Substitutions in a nanobody against a Leptospira DUF4325 protein

The target is a DUF4325 domain-containing protein from Leptospira, possibly just one domain of it.

Target sequence: MVLKLLDYVSNGSSAMEGNEIFEILLNLLETNENISISFKGLGAVSSSFVNSAFIRLLDKYSFNEIQKRIKFIDTLKIHNNLIKQRFQFETSTRLTNTKV

Starting nanobody, numbered sequentially along the chain: QVQLQESGGGLVQAGGSLRLSCAASGGTSSIADMGWFRQAPGKEREFVAASLLSGGRTYYADSVRGRFTISRDNAKNTVYLEMNSLKPEDTAVYYCAAARDDVFGVEDESEYDFWGQGTQVTVSS

A model of the two together, with the target as the first chain:
Amino acid sequence: MVLKLLDYVSNGSSAMEGNEIFEILLNLLETNENISISFKGLGAVSSSFVNSAFIRLLDKYSFNEIQKRIKFIDTLKIHNNLIKQRFQFETSTRLTNTKV
Amino acid sequence: QVQLQESGGGLVQAGGSLRLSCAASGGTSSIADMGWFRQAPGKEREFVAASLLSGGRTYYADSVRGRFTISRDNAKNTVYLEMNSLKPEDTAVYYCAAARDDVFGVEDESEYDFWGQGTQVTVSS
Repeated sequence: MVLKLLDYVSNGSSAMEGNEIFEILLNLLETNENISISFKGLGAVSSSFVNSAFIRLLDKYSFNEIQKRIKFIDTLKIHNNLIKQRFQFETSTRLTNTKV
Repeated sequence: QVQLQESGGGLVQAGGSLRLSCAASGGTSSIADMGWFRQAPGKEREFVAASLLSGGRTYYADSVRGRFTISRDNAKNTVYLEMNSLKPEDTAVYYCAAARDDVFGVEDESEYDFWGQGTQVTVSS
């Protein structure tokens, strides 16, 4: 199952666009084992978008499950760096702070 | 400790075919996903194809989709790239890459932990 972000968002600049993607992803994860998220045609996206769309999934799924079931494709280096930075920071912070 | 060795490169005429192989050795139980990248002279290294360990999922760059096929022999920790309908634009050094963990951004070379030395593919017109 491929979710093309430009089918739903204008430019990935806002948390509001991110919230829309999040709701779509929740529904897709209930009916699909694997989802590919395509950034084709998108330029730079905001951290607010990434947080609202993807980081928020950590509230319902473990990072291991997200990593196995969701793949990012058609990405630029700026997309890869932002997504990775946000997940690495958030997973490190949650695991370190909740277990002591 | 993980070592990747590419083979199968060479000179071929446009429209021809080549099959690349990449064998992993040394601690291969730590390898999850494998793929191929390439670098033409004066260009940045670019994604070609990937074969994920779980699910047998494969991904291709748009420029090679339909012409190249990636396959994997998990028992041998070897990945293959079957290249058909080759074009002069496919001329590059082809690098095998492997990741310690499941890749998240499939085309993101920074997620691949181990790299081969590369094998030259030259397509003449």

All structures here are computed, so every effect on binding is a prediction and not a measurement.

1. In the starting design, which is the first incumbent, CDR3 residue Gly105 only grazes target Phe72, and Glu111 has no steady target contact. Is the p.Gly105Ala/p.Glu111Leu variant predicted to hold onto the target as well as before? No, it is expected to hold on less well. Ala105 brushes target Phe72 and Asn80, and Leu111 brushes Lys84. Binder Phe104 trades target Ile66 and Ile70 for Ile83 and Lys84. These shifts do not clearly explain the decline, and neither substitution can be singled out.

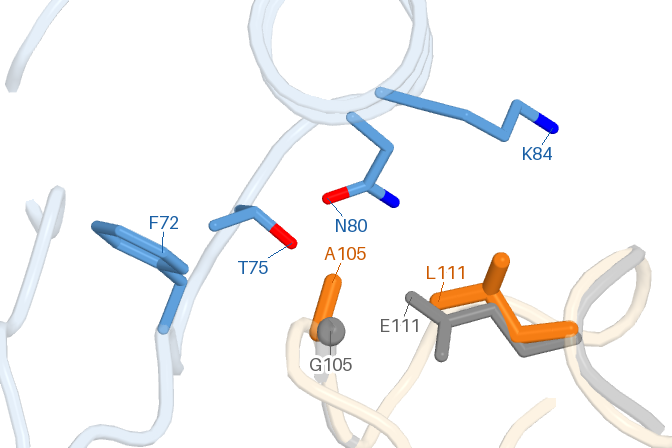
The p.Gly105Ala/p.Glu111Leu substitutions, with old side chains in gray, new ones in orange, and target Phe72, Thr75, Asn80 and Lys84 in blue. In every panel, a dashed line is a polar contact in that particular model; the description keeps to bonds found in a majority of the models.

2. Binder Tyr59, in CDR2, hydrogen-bonds to target Ser36 and rests against the strand residues Lys71 and Ile73. Does p.Tyr59Leu make the modelled binder stickier? No, it is predicted to be far less sticky, and no reliable complex emerges. Leucine is greasy but has neither the flat ring nor the hydroxyl, so it probably cannot cover the strand and bond to Ser36 as tyrosine does.

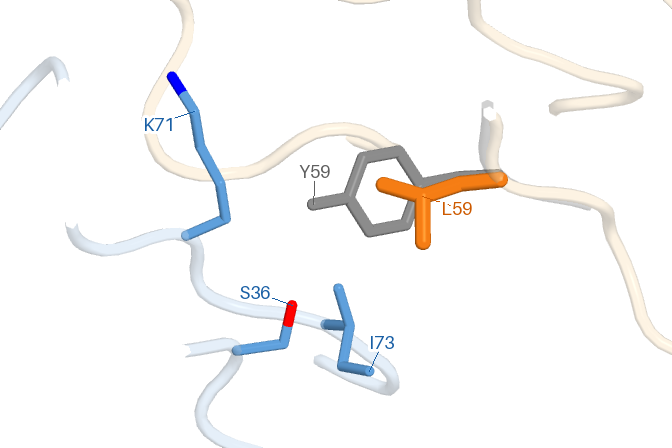
The p.Tyr59Leu substitution with target Ser36, Lys71 and Ile73.

3. Binder Val103, in CDR3, makes a backbone hydrogen bond to target Lys71. Classify the predicted effect of p.Val103Pro on binding as increased, decreased or unchanged. It is decreased. Pro103 keeps that bond and binder Glu111 gains contact with target Lys84, but binder Phe104 loses target Ile70 and binder Val106 loses target Ile73. Proline's constrained backbone may bend the loop enough to loosen its neighbours.

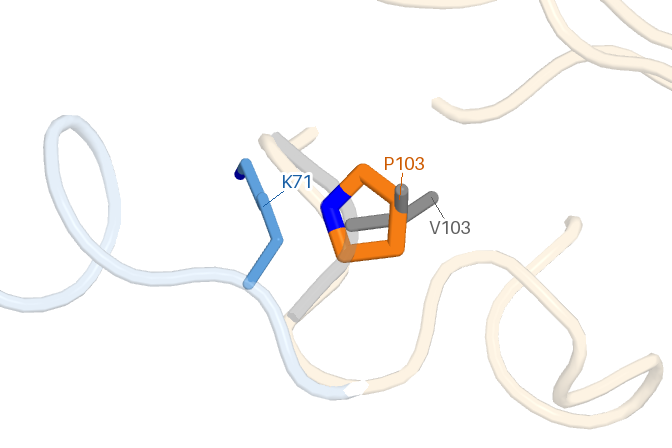
The p.Val103Pro substitution with target Lys71.

4. Binder Phe104 nestles among target Phe63, Ile66, Gln67, Ile70, Phe72 and Phe87, and its backbone hydrogen-bonds to that of Phe72, which binder Gly105 skims. Determine whether predicted binding rises after p.Phe104Gln/p.Gly105Asn. No, it falls sharply, leaving no dependable placement on the target. Putting a polar amide where a ring fills a largely hydrophobic pocket is a plausible cause, although Asn105 may contribute.

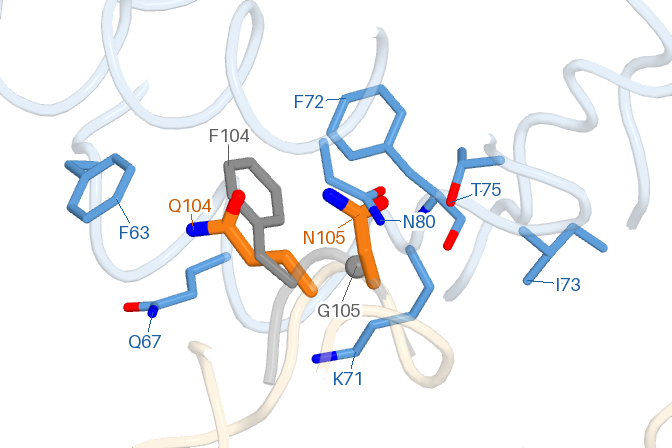
The p.Phe104Gln/p.Gly105Asn variant laid onto the incumbent's position, with target residues including Phe63, Gln67, Phe72 and Asn80.

5. Binder Tyr59 links target Ser36 with Lys71 and Ile73. How would you describe the predicted impact of p.Tyr59Arg on binding? Strongly negative, most likely, as the complex cannot be modelled with confidence. Arginine can donate hydrogen bonds, but it would bring positive charge beside target Lys71 and is probably a poor substitute for a ring against Ile73.

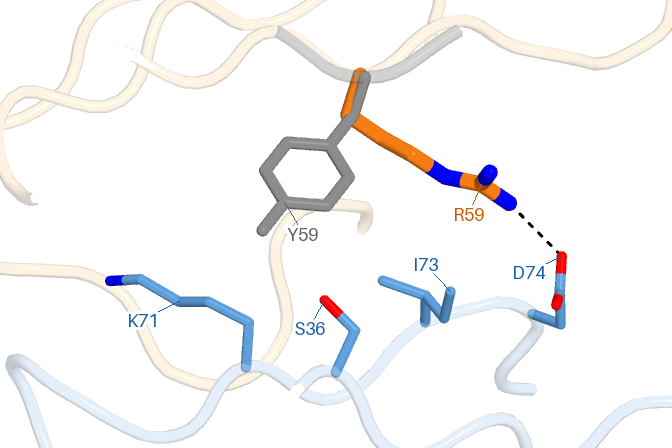
The p.Tyr59Arg substitution with target Ser36, Lys71, Ile73 and Asp74.

6. The same binder tyrosine lays its ring against target Lys71 and Ile73 while bonding to Ser36. Is p.Tyr59Trp expected to weaken or strengthen binding? It weakens predicted binding greatly, with no trustworthy arrangement of the two chains. An aromatic ring alone seems insufficient. Taken with leucine and arginine, tryptophan suggests that the site needs tyrosine's particular size and hydroxyl placement.

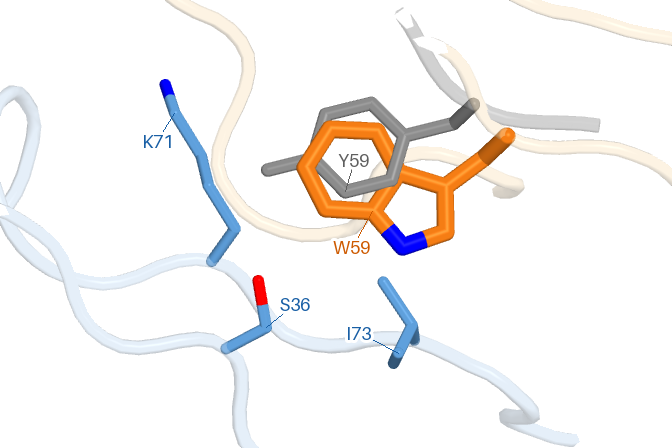
The p.Tyr59Trp substitution with target Ser36, Lys71 and Ile73.

7. Binder Gly105 has no side chain and makes only glancing contact with target Phe72. Does the modelled p.Gly105Trp variant hold on as well as the incumbent? No, its predicted hold is weaker. Trp105 presses against target Phe72, Asn80, Ile83 and Lys84 and hydrogen-bonds to Asn80. However, binder Val106 loses both its backbone bond to Phe72 and its contact with Ile73, and binder Phe104 loses Ile70. The bulky indole appears to gain its contacts by prying the loop off the target strand.

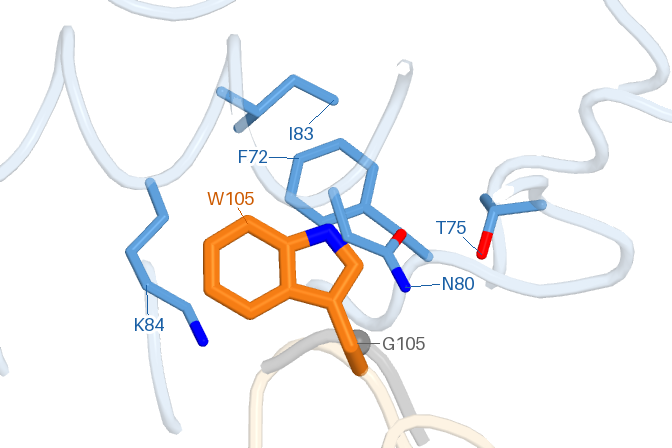
The p.Gly105Trp substitution with target Phe72, Thr75, Asn80, Ile83 and Lys84.

8. Binder Arg57, in CDR2, leans on target Asn34 and hydrogen-bonds to Ser36. Binder Asp108, in CDR3, touches target Asn80 and forms a salt bridge with Lys84. Does p.Arg57Ser/p.Asp108Glu make the binder stickier in the prediction? No, it comes out much less sticky, without a credible binding position. Serine shortens one side chain, while glutamate keeps the other's charge but may overshoot its partner. Their effects cannot be separated here.

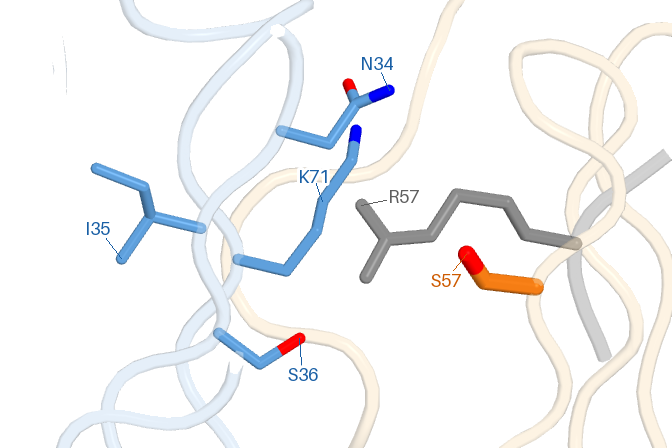
The p.Arg57Ser substitution with target Asn34, Ile35, Ser36 and Lys71.

9. Binder Val103 meets target Lys71 through a backbone hydrogen bond. Is predicted binding increased, decreased or unchanged by p.Val103Ala? It is greatly decreased, and no reliable complex forms in the model. The contacts do not explain this, since alanine can make the same bond. Valine's branched side chain may favor an extended loop shape that neither alanine nor proline supports as well.

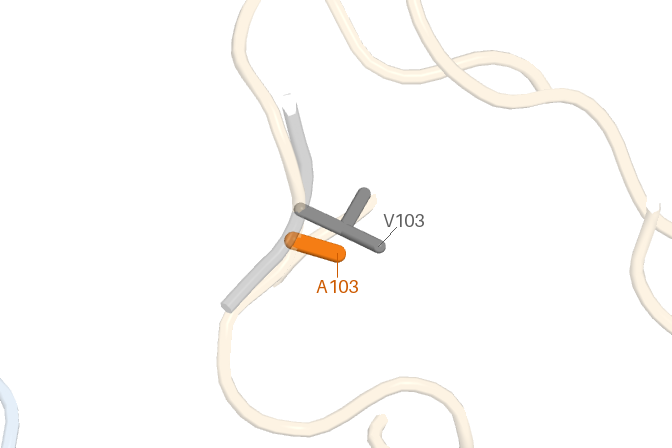
The p.Val103Ala substitution, with no target residue close enough to be drawn.

10. Binder Asp102, in CDR3, lightly touches target Gln67, Lys68 and Lys71. Determine whether computed binding rises after p.Asp102Tyr. No, it drops steeply, and the binder's placement becomes uncertain. A small acid beside lysines may be worth more than its light contacts suggest, and tyrosine both removes that charge and adds bulk.

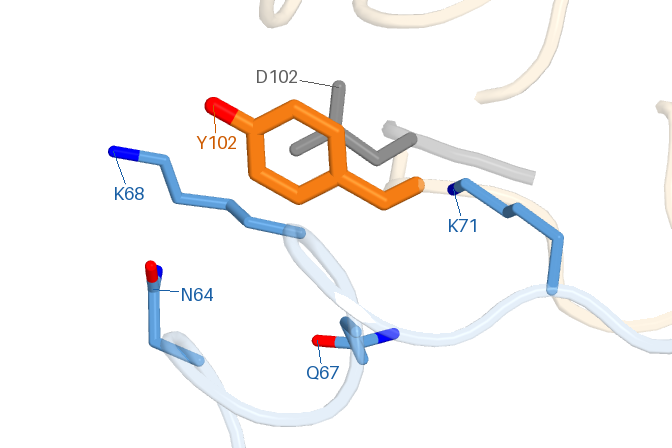
The p.Asp102Tyr substitution with target Asn64, Gln67, Lys68 and Lys71.

11. Binder Phe104 occupies the pocket lined by target Phe63, Phe72 and Phe87. Binder Glu107, also in CDR3, hydrogen-bonds to the backbone of target Asp74, despite their like charges. What impact on binding is predicted for p.Phe104Tyr/p.Glu107Ile? A strongly negative one, most likely, with no convincing complex. The pair adds a hydroxyl at the pocket and removes a hydrogen-bonding side chain, but this variant cannot show whether either alone is responsible.

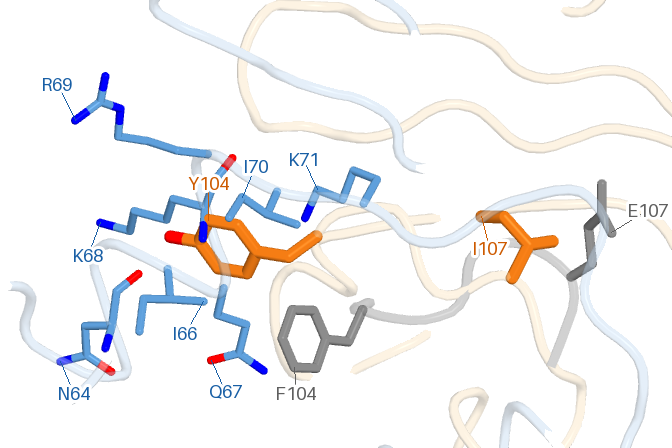
The p.Phe104Tyr/p.Glu107Ile variant laid onto the incumbent's position, with target residues including Ile66, Gln67, Ile70 and Lys71.

12. Binder Val106, in CDR3, lies against target Lys71 and Ile73 and pairs its backbone with that of Phe72. Does p.Val106Glu weaken or strengthen modelled binding? It weakens it severely, and the binder finds no reliable seat. Although a lysine is nearby, valine probably serves as a nonpolar cover for Ile73 and the hydrocarbon stem of Lys71, where a carboxylate would be costly to bury.

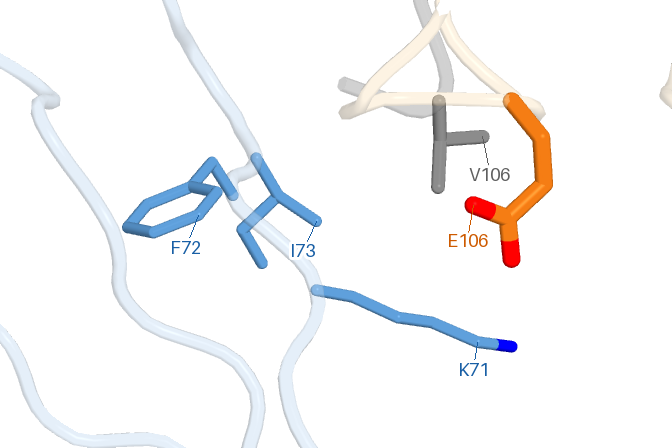
The p.Val106Glu substitution with target Lys71, Phe72 and Ile73.

13. Binder Gly105 still does little more than brush target Phe72. Is the p.Gly105Leu variant expected to hold onto the target as well as before? Yes, and its predicted hold is even better, so it becomes the incumbent. Leu105 fits against Phe72 and the target helix residues Asn80, Ile83 and Lys84, while binder Arg65 gains a salt bridge with target Asp74. Leucine seems large enough to fill a space that alanine scarcely enters, yet it preserves the backbone pairing that tryptophan disrupts.

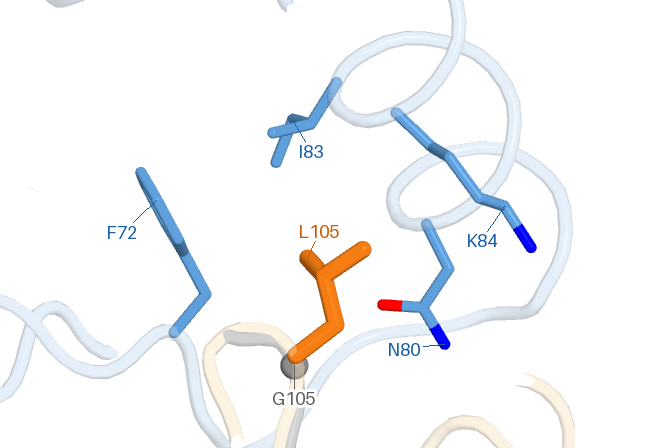
The p.Gly105Leu substitution with target Phe72, Asn80, Ile83 and Lys84.

14. In the Leu105 incumbent, binder Glu107 bonds to the backbone of target Asp74 while sitting near its negative charge. Does p.Glu107Ile make the modelled binder stickier? No, it is predicted to be less sticky. Ile107 rests against target Thr75 but gives up the hydrogen bond. That bond apparently outweighs both the relief from repulsion and the new nonpolar contact.

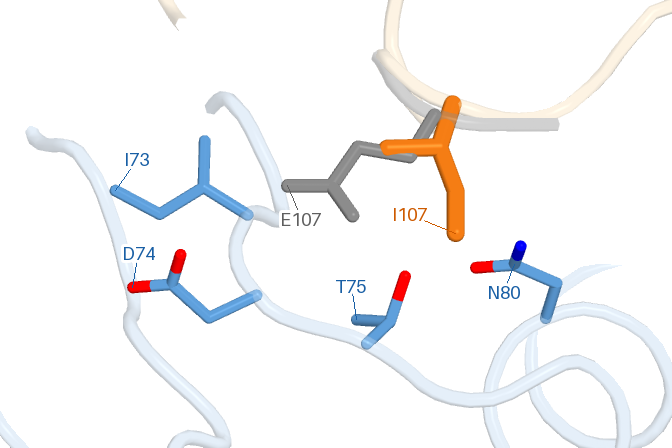
The p.Glu107Ile substitution with target Ile73, Asp74, Thr75 and Asn80.

15. Binder Arg57 hydrogen-bonds to target Ser36 in the incumbent. Classify the predicted effect of p.Arg57Pro on binding. It is essentially unchanged, and the incumbent stays. Pro57 has no lasting target contact, so the arginine's bond appears dispensable. This casts suspicion on Glu108 in variant 8, though serine and proline differ, as do the backgrounds.

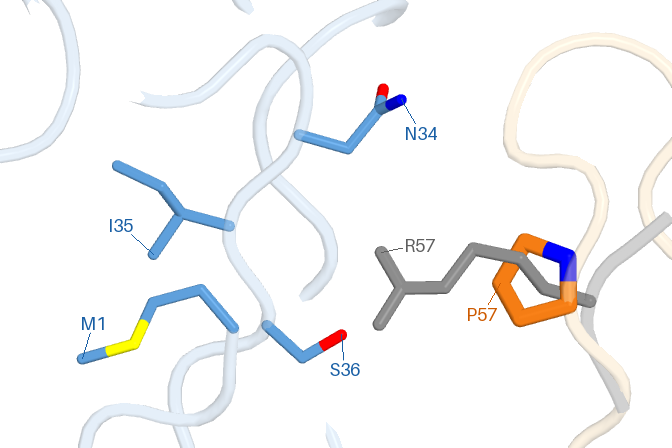
The p.Arg57Pro substitution with target Met1, Asn34, Ile35 and Ser36.

16. Binder Glu111 still makes no consistent contact with the target. Determine whether predicted binding rises after p.Glu111Leu. Yes, it rises, and this variant becomes the incumbent. Leu111 only skims target Lys84, but binder Asp102 now sits against target Gln67 and forms a salt bridge with Lys68, while binder Phe104 loses Ile66 and Ile70. The benefit is probably indirect, through a resettling of CDR3. The same substitution is part of the less favorable variant 1, so alanine versus leucine at binder position 105 appears to matter.

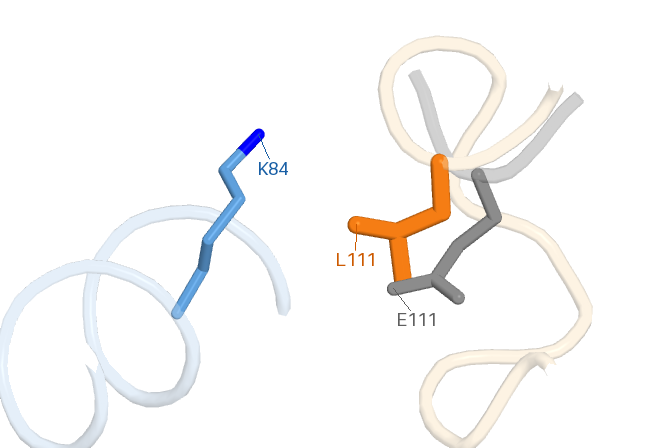
The p.Glu111Leu substitution with target Lys84.

17. The incumbent carries Leu105 and Leu111. Its CDR2 residue Ser54 has no steady target contact, and its Phe104 touches target Phe63, Gln67, Phe72 and Phe87, with a backbone bond to Phe72. How would you describe the predicted impact of p.Ser54Arg/p.Phe104Tyr on binding? Positive, most likely, and both substitutions enter the incumbent. Tyr104 keeps those contacts. Arg54 lies against target Lys68 despite their like charges, and binder Asp102 loses its salt bridge to that lysine. The contacts offer no clear reason for the gain, and neither substitution can claim it alone. Unlike variant 11, this design accommodates Tyr104, though with Glu107 intact and other changes present.

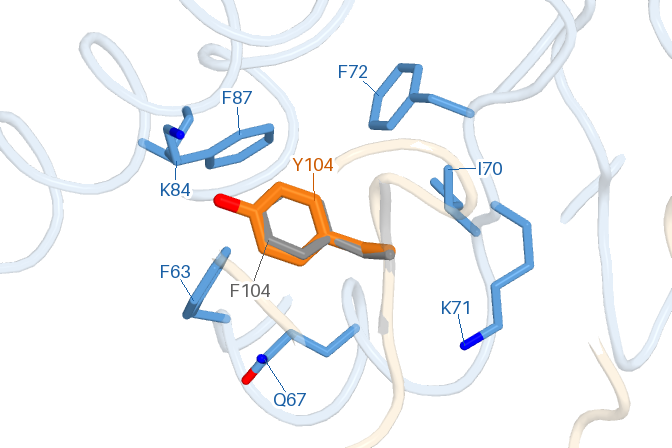
The p.Phe104Tyr substitution with target residues including Phe63, Gln67, Phe72 and Phe87.

18. Binder Ser110, in CDR3, hydrogen-bonds to target Lys84. Is p.Ser110Thr predicted to weaken or strengthen binding? Neither, as modelled binding stays about level, and the incumbent keeps its serine. Thr110 makes the same hydrogen bond, and its extra methyl group seems to add little.

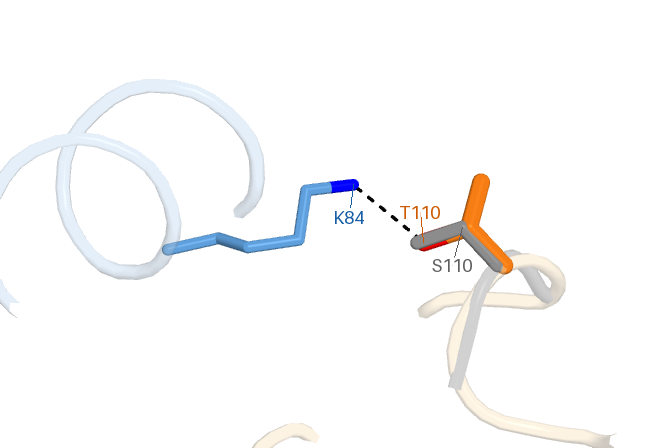
The p.Ser110Thr substitution with target Lys84.

19. Binder Asp102 rests against target Gln67 and Lys68, and binder Leu105 fills the space by target Phe72, Asn80, Ile83 and Lys84. Does the modelled p.Asp102Ser/p.Leu105His variant hold on as well as the incumbent? No, its predicted hold is far weaker, and no dependable complex emerges. Serine removes the acid beside the lysines, as tyrosine does in variant 10, while histidine brings a polar ring into a partly greasy site. Either or both could be responsible.

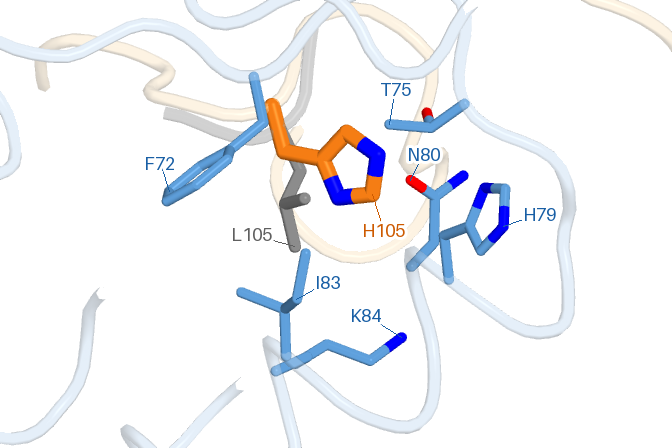
The p.Leu105His substitution, with the variant laid onto the incumbent's position near target residues including Phe72, Asn80, Ile83 and Lys84.

The best design overall is variant 17, which carries p.Ser54Arg/p.Phe104Tyr/p.Gly105Leu/p.Glu111Leu. It is predicted to bind far better than the starting nanobody, and its interface is modelled with confidence.

Final sequence: QVQLQESGGGLVQAGGSLRLSCAASGGTSSIADMGWFRQAPGKEREFVAASLLRGGRTYYADSVRGRFTISRDNAKNTVYLEMNSLKPEDTAVYYCAAARDDVYLVEDESLYDFWGQGTQVTVSS

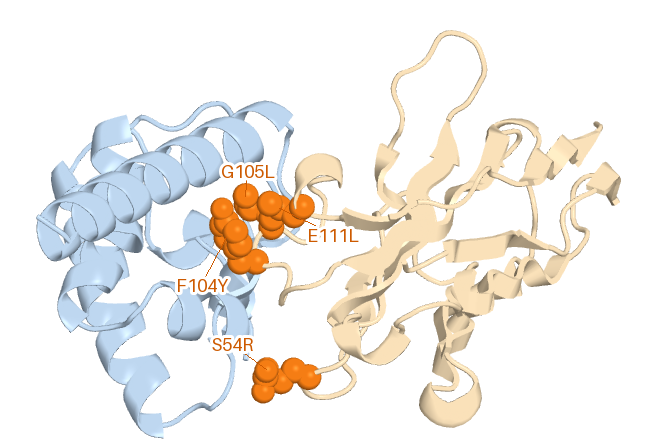
The whole final complex, with the target in pale blue, the binder in pale orange, and side chains that differ from the start as orange spheres.

The predictions favor a binder whose CDR3 runs along the target strand from Lys71 to Ile73, making backbone hydrogen bonds through binder positions 103, 104 and 106. Valine is preferred at 103 and 106, and an aromatic ring at 104 suits the pocket formed by target Phe63, Gln67, Phe72 and Phe87. At 105, a medium-sized hydrophobic side chain, leucine, best fills the gap between strand and helix. In CDR2, Tyr59 is favored over every replacement tried, probably because it both covers the strand and bonds to target Ser36.

Around this core, the models favor keeping binder Asp102 near target Lys68, Glu107 at the backbone of target Asp74, and Asp108 and a small hydroxyl at 110 facing target Lys84. Framework residues Glu44 and Asp62 form salt bridges with target Lys77 and Lys40, though their importance is untested. Leu111 is favored alongside Leu105, Arg54 is supported only together with Tyr104, and position 57 tolerates proline. The predictions argue against a charge at 106, an oversized ring at 105, alanine or proline at 103, and trading the hydrogen bond at 107 for a nonpolar contact. Polar replacements at 104 and 105 also look unfavorable, although they appear only in paired substitutions.